# Tuning a nanobody against a bacterial Hcy-binding domain-containing protein

The target is an Hcy-binding domain-containing protein from bacteria.

Target sequence: MRIVCVETMIDLTEACCAVRGARRAARELGLAVEVMATLTYGPTPSGYRTAMGVDVPQTVAGLTRAGADVLGSNCGNGIEQMLPIAAAFRALTALPLLVQANAGLPVLEGGRAMFRQGPEDMARHVPSLALAGASIIGGCCGTGPAHIAALRRAVDAELGG

Starting nanobody, numbered sequentially rather than by an antibody scheme: QVQLQESGGGLVQAGGSLRLSCAASGSTSNILLTDWDRQAPGKQRELVATILSNDYTDYADSVKGRFTISRDNAKNTVYLQMNSLKPEDTAVYYCNAHVARGGRRAEKYWGQGTQVTVSS

Predicted structure:
């Protein structure tokens, strides 16, 4: 099994082109490939949208047509903010959902974005995120091995194992 | 497997209306989205309208305000109401559906198409 990740996208047309390109390359090479595609959303007065104005319904329709196996979101948000995003995806699709949140909201220190949520604080949101519809849960900005280990333990506890 | 059957095409005068139907049968509980596409003679197929499982809809610019896509879940049927038809709407109209299968990539299924002819 090979996995291709199209991540941190804000332009749906570009994301779809990448997914179609991966599907075409897999066919030409005779490879079995799982294609995952995630976009980065921010809050707006009209809901969550990428910087290019793409919303969740547009993402679901476009990536499904393009042949993605897994949809979702990464970066841009802490795990709490990912809850409504995951729910919006799940309301529209039965495909697996990948969520890779930042370790909390950014705090500016000396002009740099710092992400300060600790591993256990982040992981305590895993049950809610899974209930909202996330299938695959990981970390993005500010996460390290301790965060991933805590997330993995929380996911295993949800699956009974 | 999902089978799609279009109906409701025909000949109509400009300004008239038609309602196309796309009836789905088989394993229909996992339909993620349904599209209406059309293909005019000598032209490439184009997306006309989309409906998602939660009834979110979207349309090509050329048909906004004239066409409406809708769904009757009890009948497993998606409709395309076409009003204010123009000769430029003449095409074969195809429905297609993307269906989740076993927790894996959505599979695409097409209907056979139905002809719409709009006379001037």

All structures and binding effects described here are computed rather than measured.

## 1. S53Y

Is S53Y harmful or helpful? Harmful, the prediction suggests. The binder's Ser53, in CDR2, hydrogen-bonds to the backbone of target Leu92. With tyrosine there, no reliable binding pose emerges, perhaps because the rigid ring fits poorly so close to the target's main chain. The starting nanobody remains the working design.

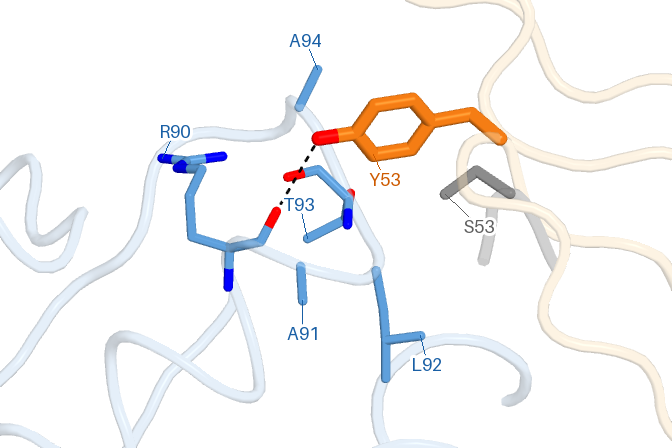
S53Y near target Arg90 to Ala94, with the old side chain in gray, the new one in orange and target residues in blue. Each close-up shows one of several predicted models, with close polar atoms joined by dashes; the description keeps to bonds found in a majority of the models.

## 2. L52T

Is the L52T variant predicted to bind more strongly? No, it appears to bind far more weakly. Leu52 in CDR2 rests on a nonpolar patch formed by target Pro57, Ala61 and Leu92. Threonine is shorter and more polar, so it probably cannot cover that patch, and the variant's placement is uncertain.

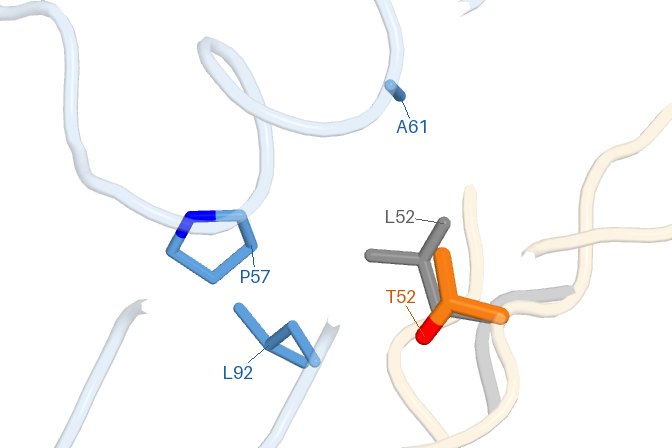
L52T beside target Pro57, Ala61 and Leu92.

## 3. R105L

Does R105L strengthen binding? No, predicted binding gets much weaker. Arg105 in CDR3 lies against target Arg23, Gly67 and Asp69, and its backbone hydrogen-bonds to that aspartate. Leucine removes a positive charge sitting close to the target's positive Arg23, yet yields no dependable pose. A branched, greasy side chain may be a poor match for this charged spot.

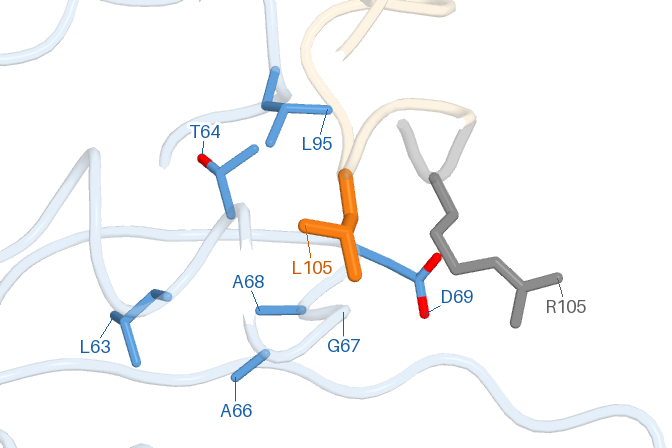
R105L with target Thr64, Gly67, Asp69 and Leu95.

## 4. H98N

Does H98N hurt or help? It is predicted to hurt badly. His98 in CDR3 leans on target Thr64 and Arg65, while the asparagine variant cannot be placed with confidence. Asparagine keeps some polarity but gives up the ring, which may supply useful packing surface.

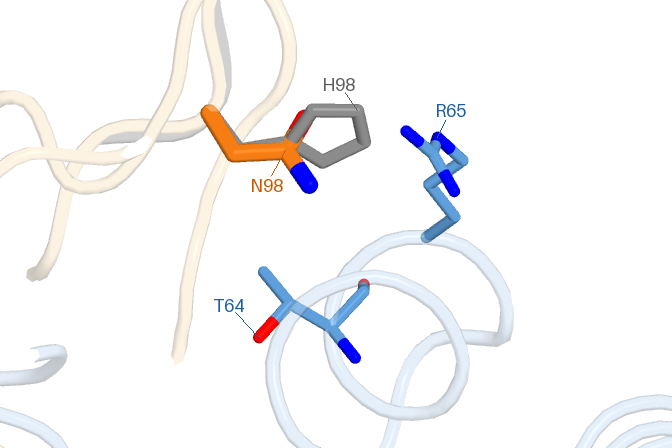
H98N next to target Thr64 and Arg65.

## 5. Y56R

Is the Y56R variant expected to bind more tightly? No, it looks far weaker. Tyr56 in CDR2 sits against target Pro57, a favorable kind of pairing between an aromatic ring and a proline. Flexible, charged arginine probably cannot reproduce that fit, and no convincing complex results.

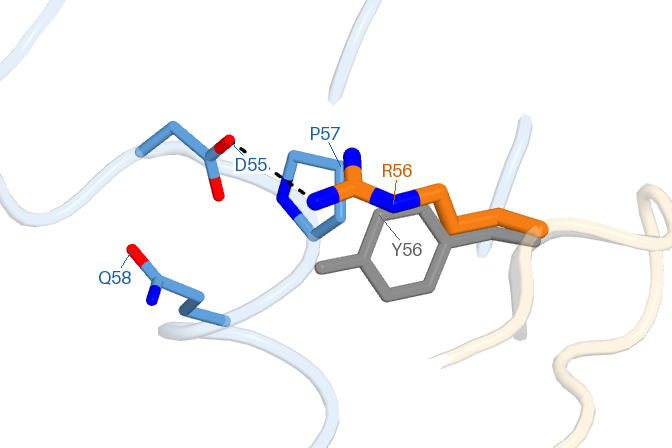
Y56R near target Asp55, Pro57 and Gln58.

## 6. R105G

Does R105G strengthen the binder's hold? Yes, computed binding improves, and the substitution enters the working design. Glycine keeps the backbone hydrogen bond to target Asp69 while shedding arginine's packing and its like-charge encounter with target Arg23. The binder's Arg104 also loses its salt bridge to target Glu34.

Since leucine removes the charge too, relief of repulsion is unlikely to be the whole story. Glycine's small size and flexibility may let the CDR3 backbone settle closer to the target.

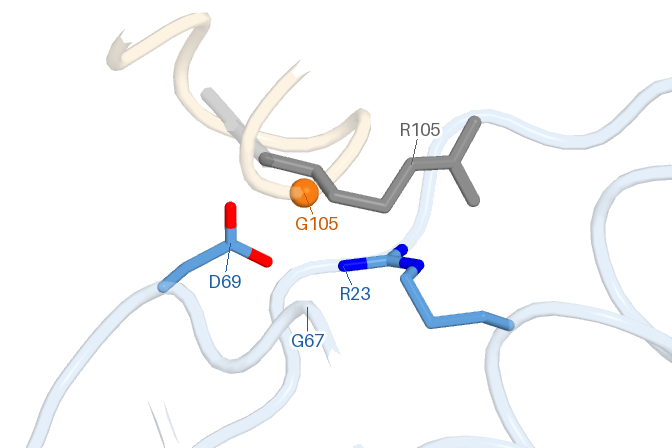
R105G with target Arg23, Gly67 and Asp69.

## 7. H98Y

Is H98Y harmful or helpful? Very harmful in this design, according to the prediction. The binder's His98 now packs against just Arg65 on the target. Tyrosine offers a larger ring but leaves the pose unresolved, and the contacts do not explain why.

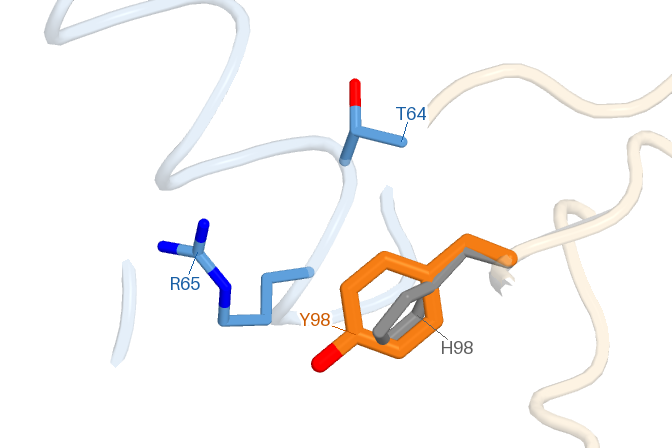
H98Y beside target Thr64 and Arg65.

## 8. G102A

Is the G102A variant predicted to bind more strongly? No, much more weakly. Gly102 in CDR3 only grazes target Glu34 and Asp69, yet adding a methyl group leaves no trustworthy pose. The loop may need a backbone bend that glycine adopts more easily than alanine.

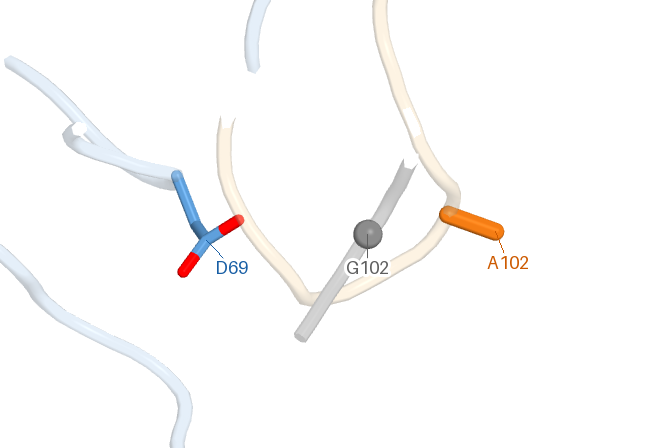
G102A near target Asp69.

## 9. G103S

Does G103S strengthen binding? No, modelled binding falls sharply. The backbone of the binder's Gly103 hydrogen-bonds to target Arg23, Glu34 and Asp69, and to the main chain of target Val33. Serine retains only the bond to Arg23, which suggests that even a small side chain disturbs this close approach.

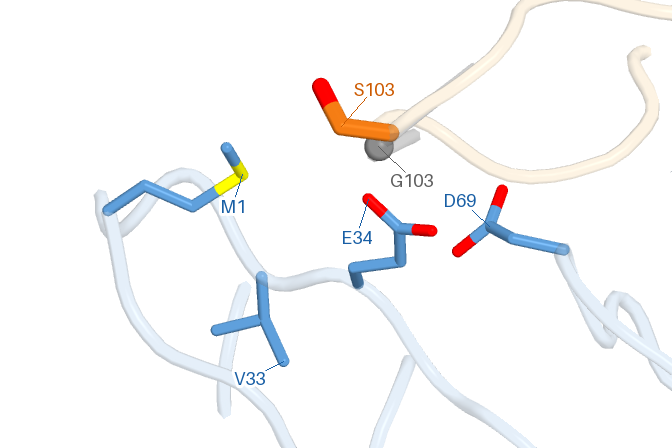
G103S among target Met1, Val33, Glu34 and Asp69.

## 10. L33Q

Does L33Q hurt or help? It hurts predicted binding severely. Leu33 in CDR1 nestles against Ala61 and Thr64 on a target helix. Their methyl groups likely suit leucine better than glutamine's polar amide, and the variant finds no clear position on the target.

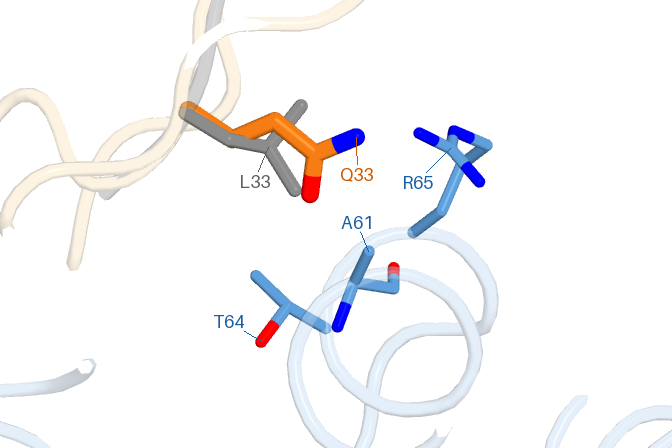
L33Q with target Ala61, Thr64 and Arg65.

## 11. N54F

Is the N54F variant expected to bind more tightly? No, it appears far weaker. Asn54 in CDR2 touches target Ala91 and Leu92 and hydrogen-bonds to the alanine's backbone. Phenylalanine's side chain cannot make that bond and is much bulkier, either of which could explain why the pose becomes unreliable.

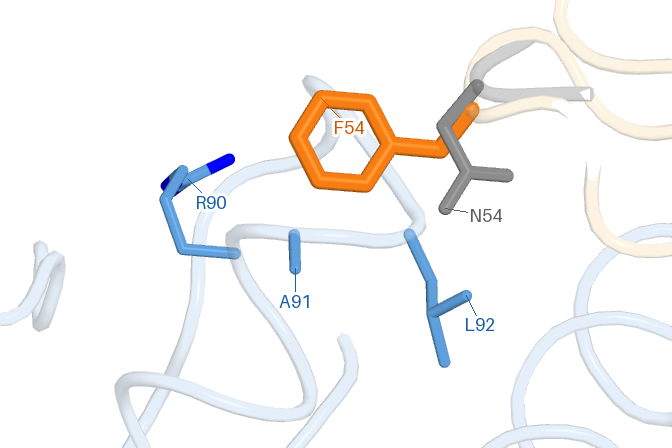
N54F beside target Arg90, Ala91 and Leu92.

## 12. G103Y

Does G103Y strengthen the interaction? No, computed binding gets weaker. Like serine, tyrosine keeps the backbone hydrogen bond to target Arg23 and loses those to Val33, Glu34 and Asp69. It also gains a contact with target Met1, which may be why it costs less than serine does.

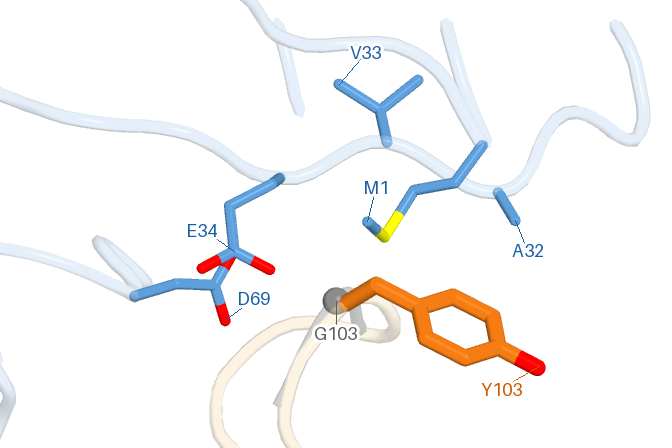
G103Y among target Met1, Val33, Glu34 and Asp69.

## 13. L32N

Is L32N harmful or helpful? Strongly harmful, by prediction. In the working design, Leu32 of CDR1 presses against target Thr64 and Leu95. Asparagine gives no credible pose, plausibly because a polar amide is a poor partner for that largely nonpolar surface.

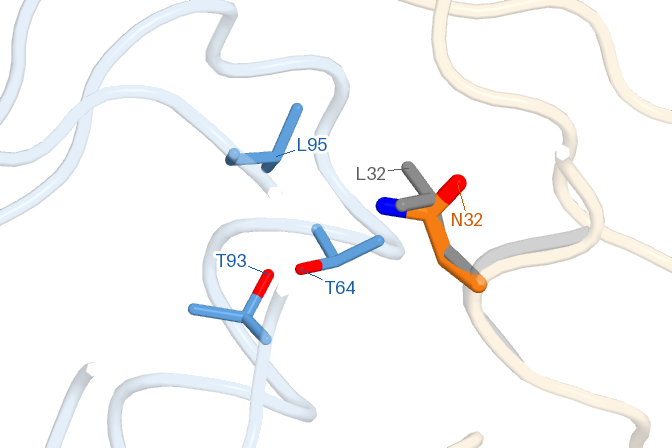
L32N near target Thr64, Thr93 and Leu95.

## 14. S53K

Is the S53K variant predicted to bind more strongly? Yes, it appears to, and S53K joins R105G in the working design. Before the change, the binder's Ser53 only brushes target Leu92 and Thr93. Lysine lies along both and hydrogen-bonds to the backbone of target Arg90, although the binder's Asn54 loses its packing against target Leu92.

A long, flexible chain with a hydrogen-bond donor at its tip may follow this surface in a way that the tyrosine of step 1 cannot.

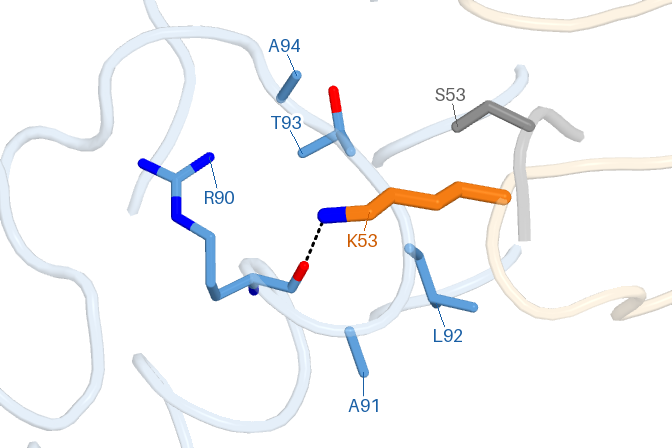
S53K alongside target Arg90 to Ala94.

## 15. L33Q with Lys53

Does L33Q strengthen binding now that the binder carries Lys53? No, predicted binding is again much weaker. The binder's Leu33 still contacts target Ala61 and Thr64, and glutamine again leaves the placement in doubt. The same result in two backgrounds supports a preference for a nonpolar side chain here.

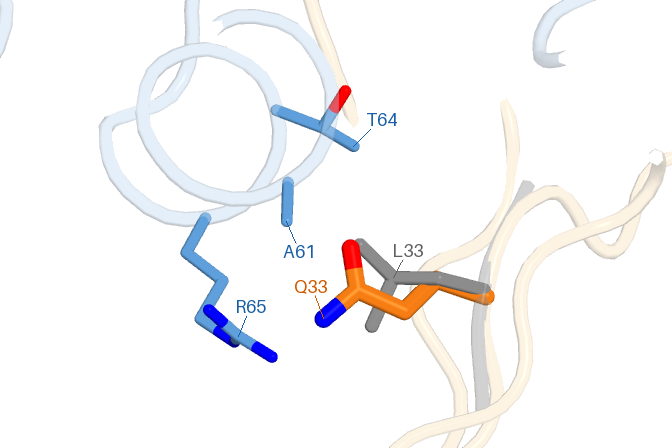
L33Q beside target Ala61, Thr64 and Arg65.

## 16. H98Y with Lys53

Is H98Y harmful or helpful in the current working design? Helpful, the prediction says, and it is carried forward. Tyrosine packs against target Arg65 just as histidine does, and its broader ring may offer the arginine more surface.

The same substitution is a large setback in step 7, and the two backgrounds differ only by S53K. The contacts do not explain the reversal, but it shows that a substitution's predicted effect can depend on a residue in another loop.

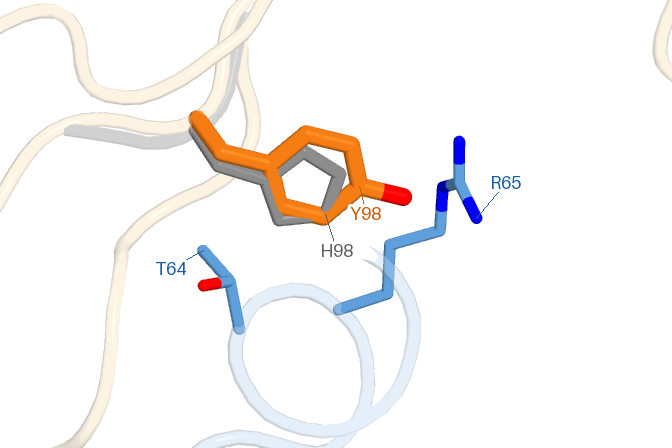
H98Y with target Thr64 and Arg65.

## 17. G105Q

Is the G105Q variant expected to bind more strongly? No, far more weakly. Glutamine keeps this position's backbone hydrogen bond to target Asp69, but the nanobody shifts. Its Gly103 loses backbone bonds to target Arg23 and Asp69, and its Arg104 loses one to the same aspartate. A side chain at binder position 105 seems to push its neighbors out of place.

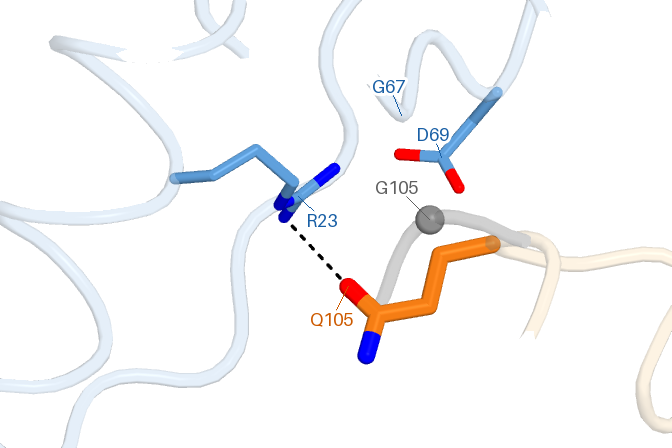
G105Q near target Arg23, Gly67 and Asp69.

## 18. Y98L

Does Y98L strengthen binding? No, modelled binding drops steeply. The binder's Tyr98 rests on target Arg65, whereas leucine produces no well-defined pose. Together with the asparagine result, this suggests that a flat ring suits the arginine better than either an amide or a branched hydrocarbon.

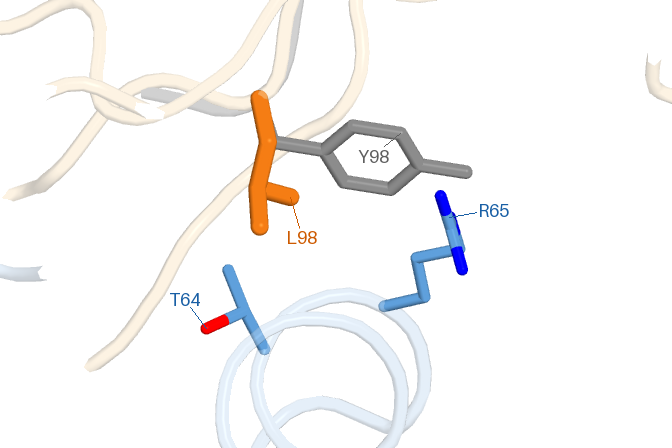
Y98L next to target Thr64 and Arg65.

## The resulting design

The best design carries R105G, S53K and H98Y, and is predicted to bind far better than the starting nanobody, with a confidently modelled interface.

Final sequence: QVQLQESGGGLVQAGGSLRLSCAASGSTSNILLTDWDRQAPGKQRELVATILKNDYTDYADSVKGRFTISRDNAKNTVYLQMNSLKPEDTAVYYCNAYVARGGRGAEKYWGQGTQVTVSS

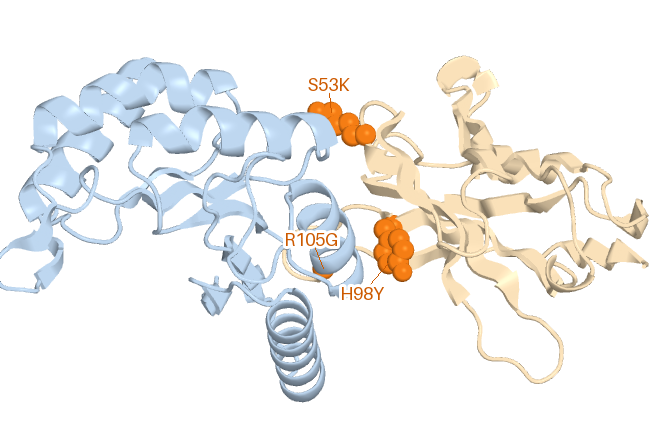
The whole final complex, with the target in pale blue, the binder in pale orange and side chains that differ from the start as orange spheres.

## What this target wants from a binder

The predictions favor nonpolar cover for the target surface formed by Pro57, Ala61, Thr64, Leu92 and Leu95. The binder supplies it with Leu32, Leu33, Leu52 and Tyr56, and every polar or charged replacement tried at these positions fares much worse.

Around target Arg65, they favor a ring at binder position 98, with tyrosine preferred to histidine only when Lys53 is present. The binder's Asp35 forms a salt bridge with that arginine and its Thr50 adds a hydrogen bond, though no step tests either. The target backbone at Arg90 and Ala91 suits hydrogen-bonding side chains, here the binder's Lys53 and Asn54, over the aromatic rings tried there.

In CDR3, the predictions favor glycine at positions 102, 103 and 105, with the loop's backbone bonding to target Arg23, Val33 and Asp69. Side chains at those three binder positions are best avoided, since every one tried is predicted to bind more weakly than glycine.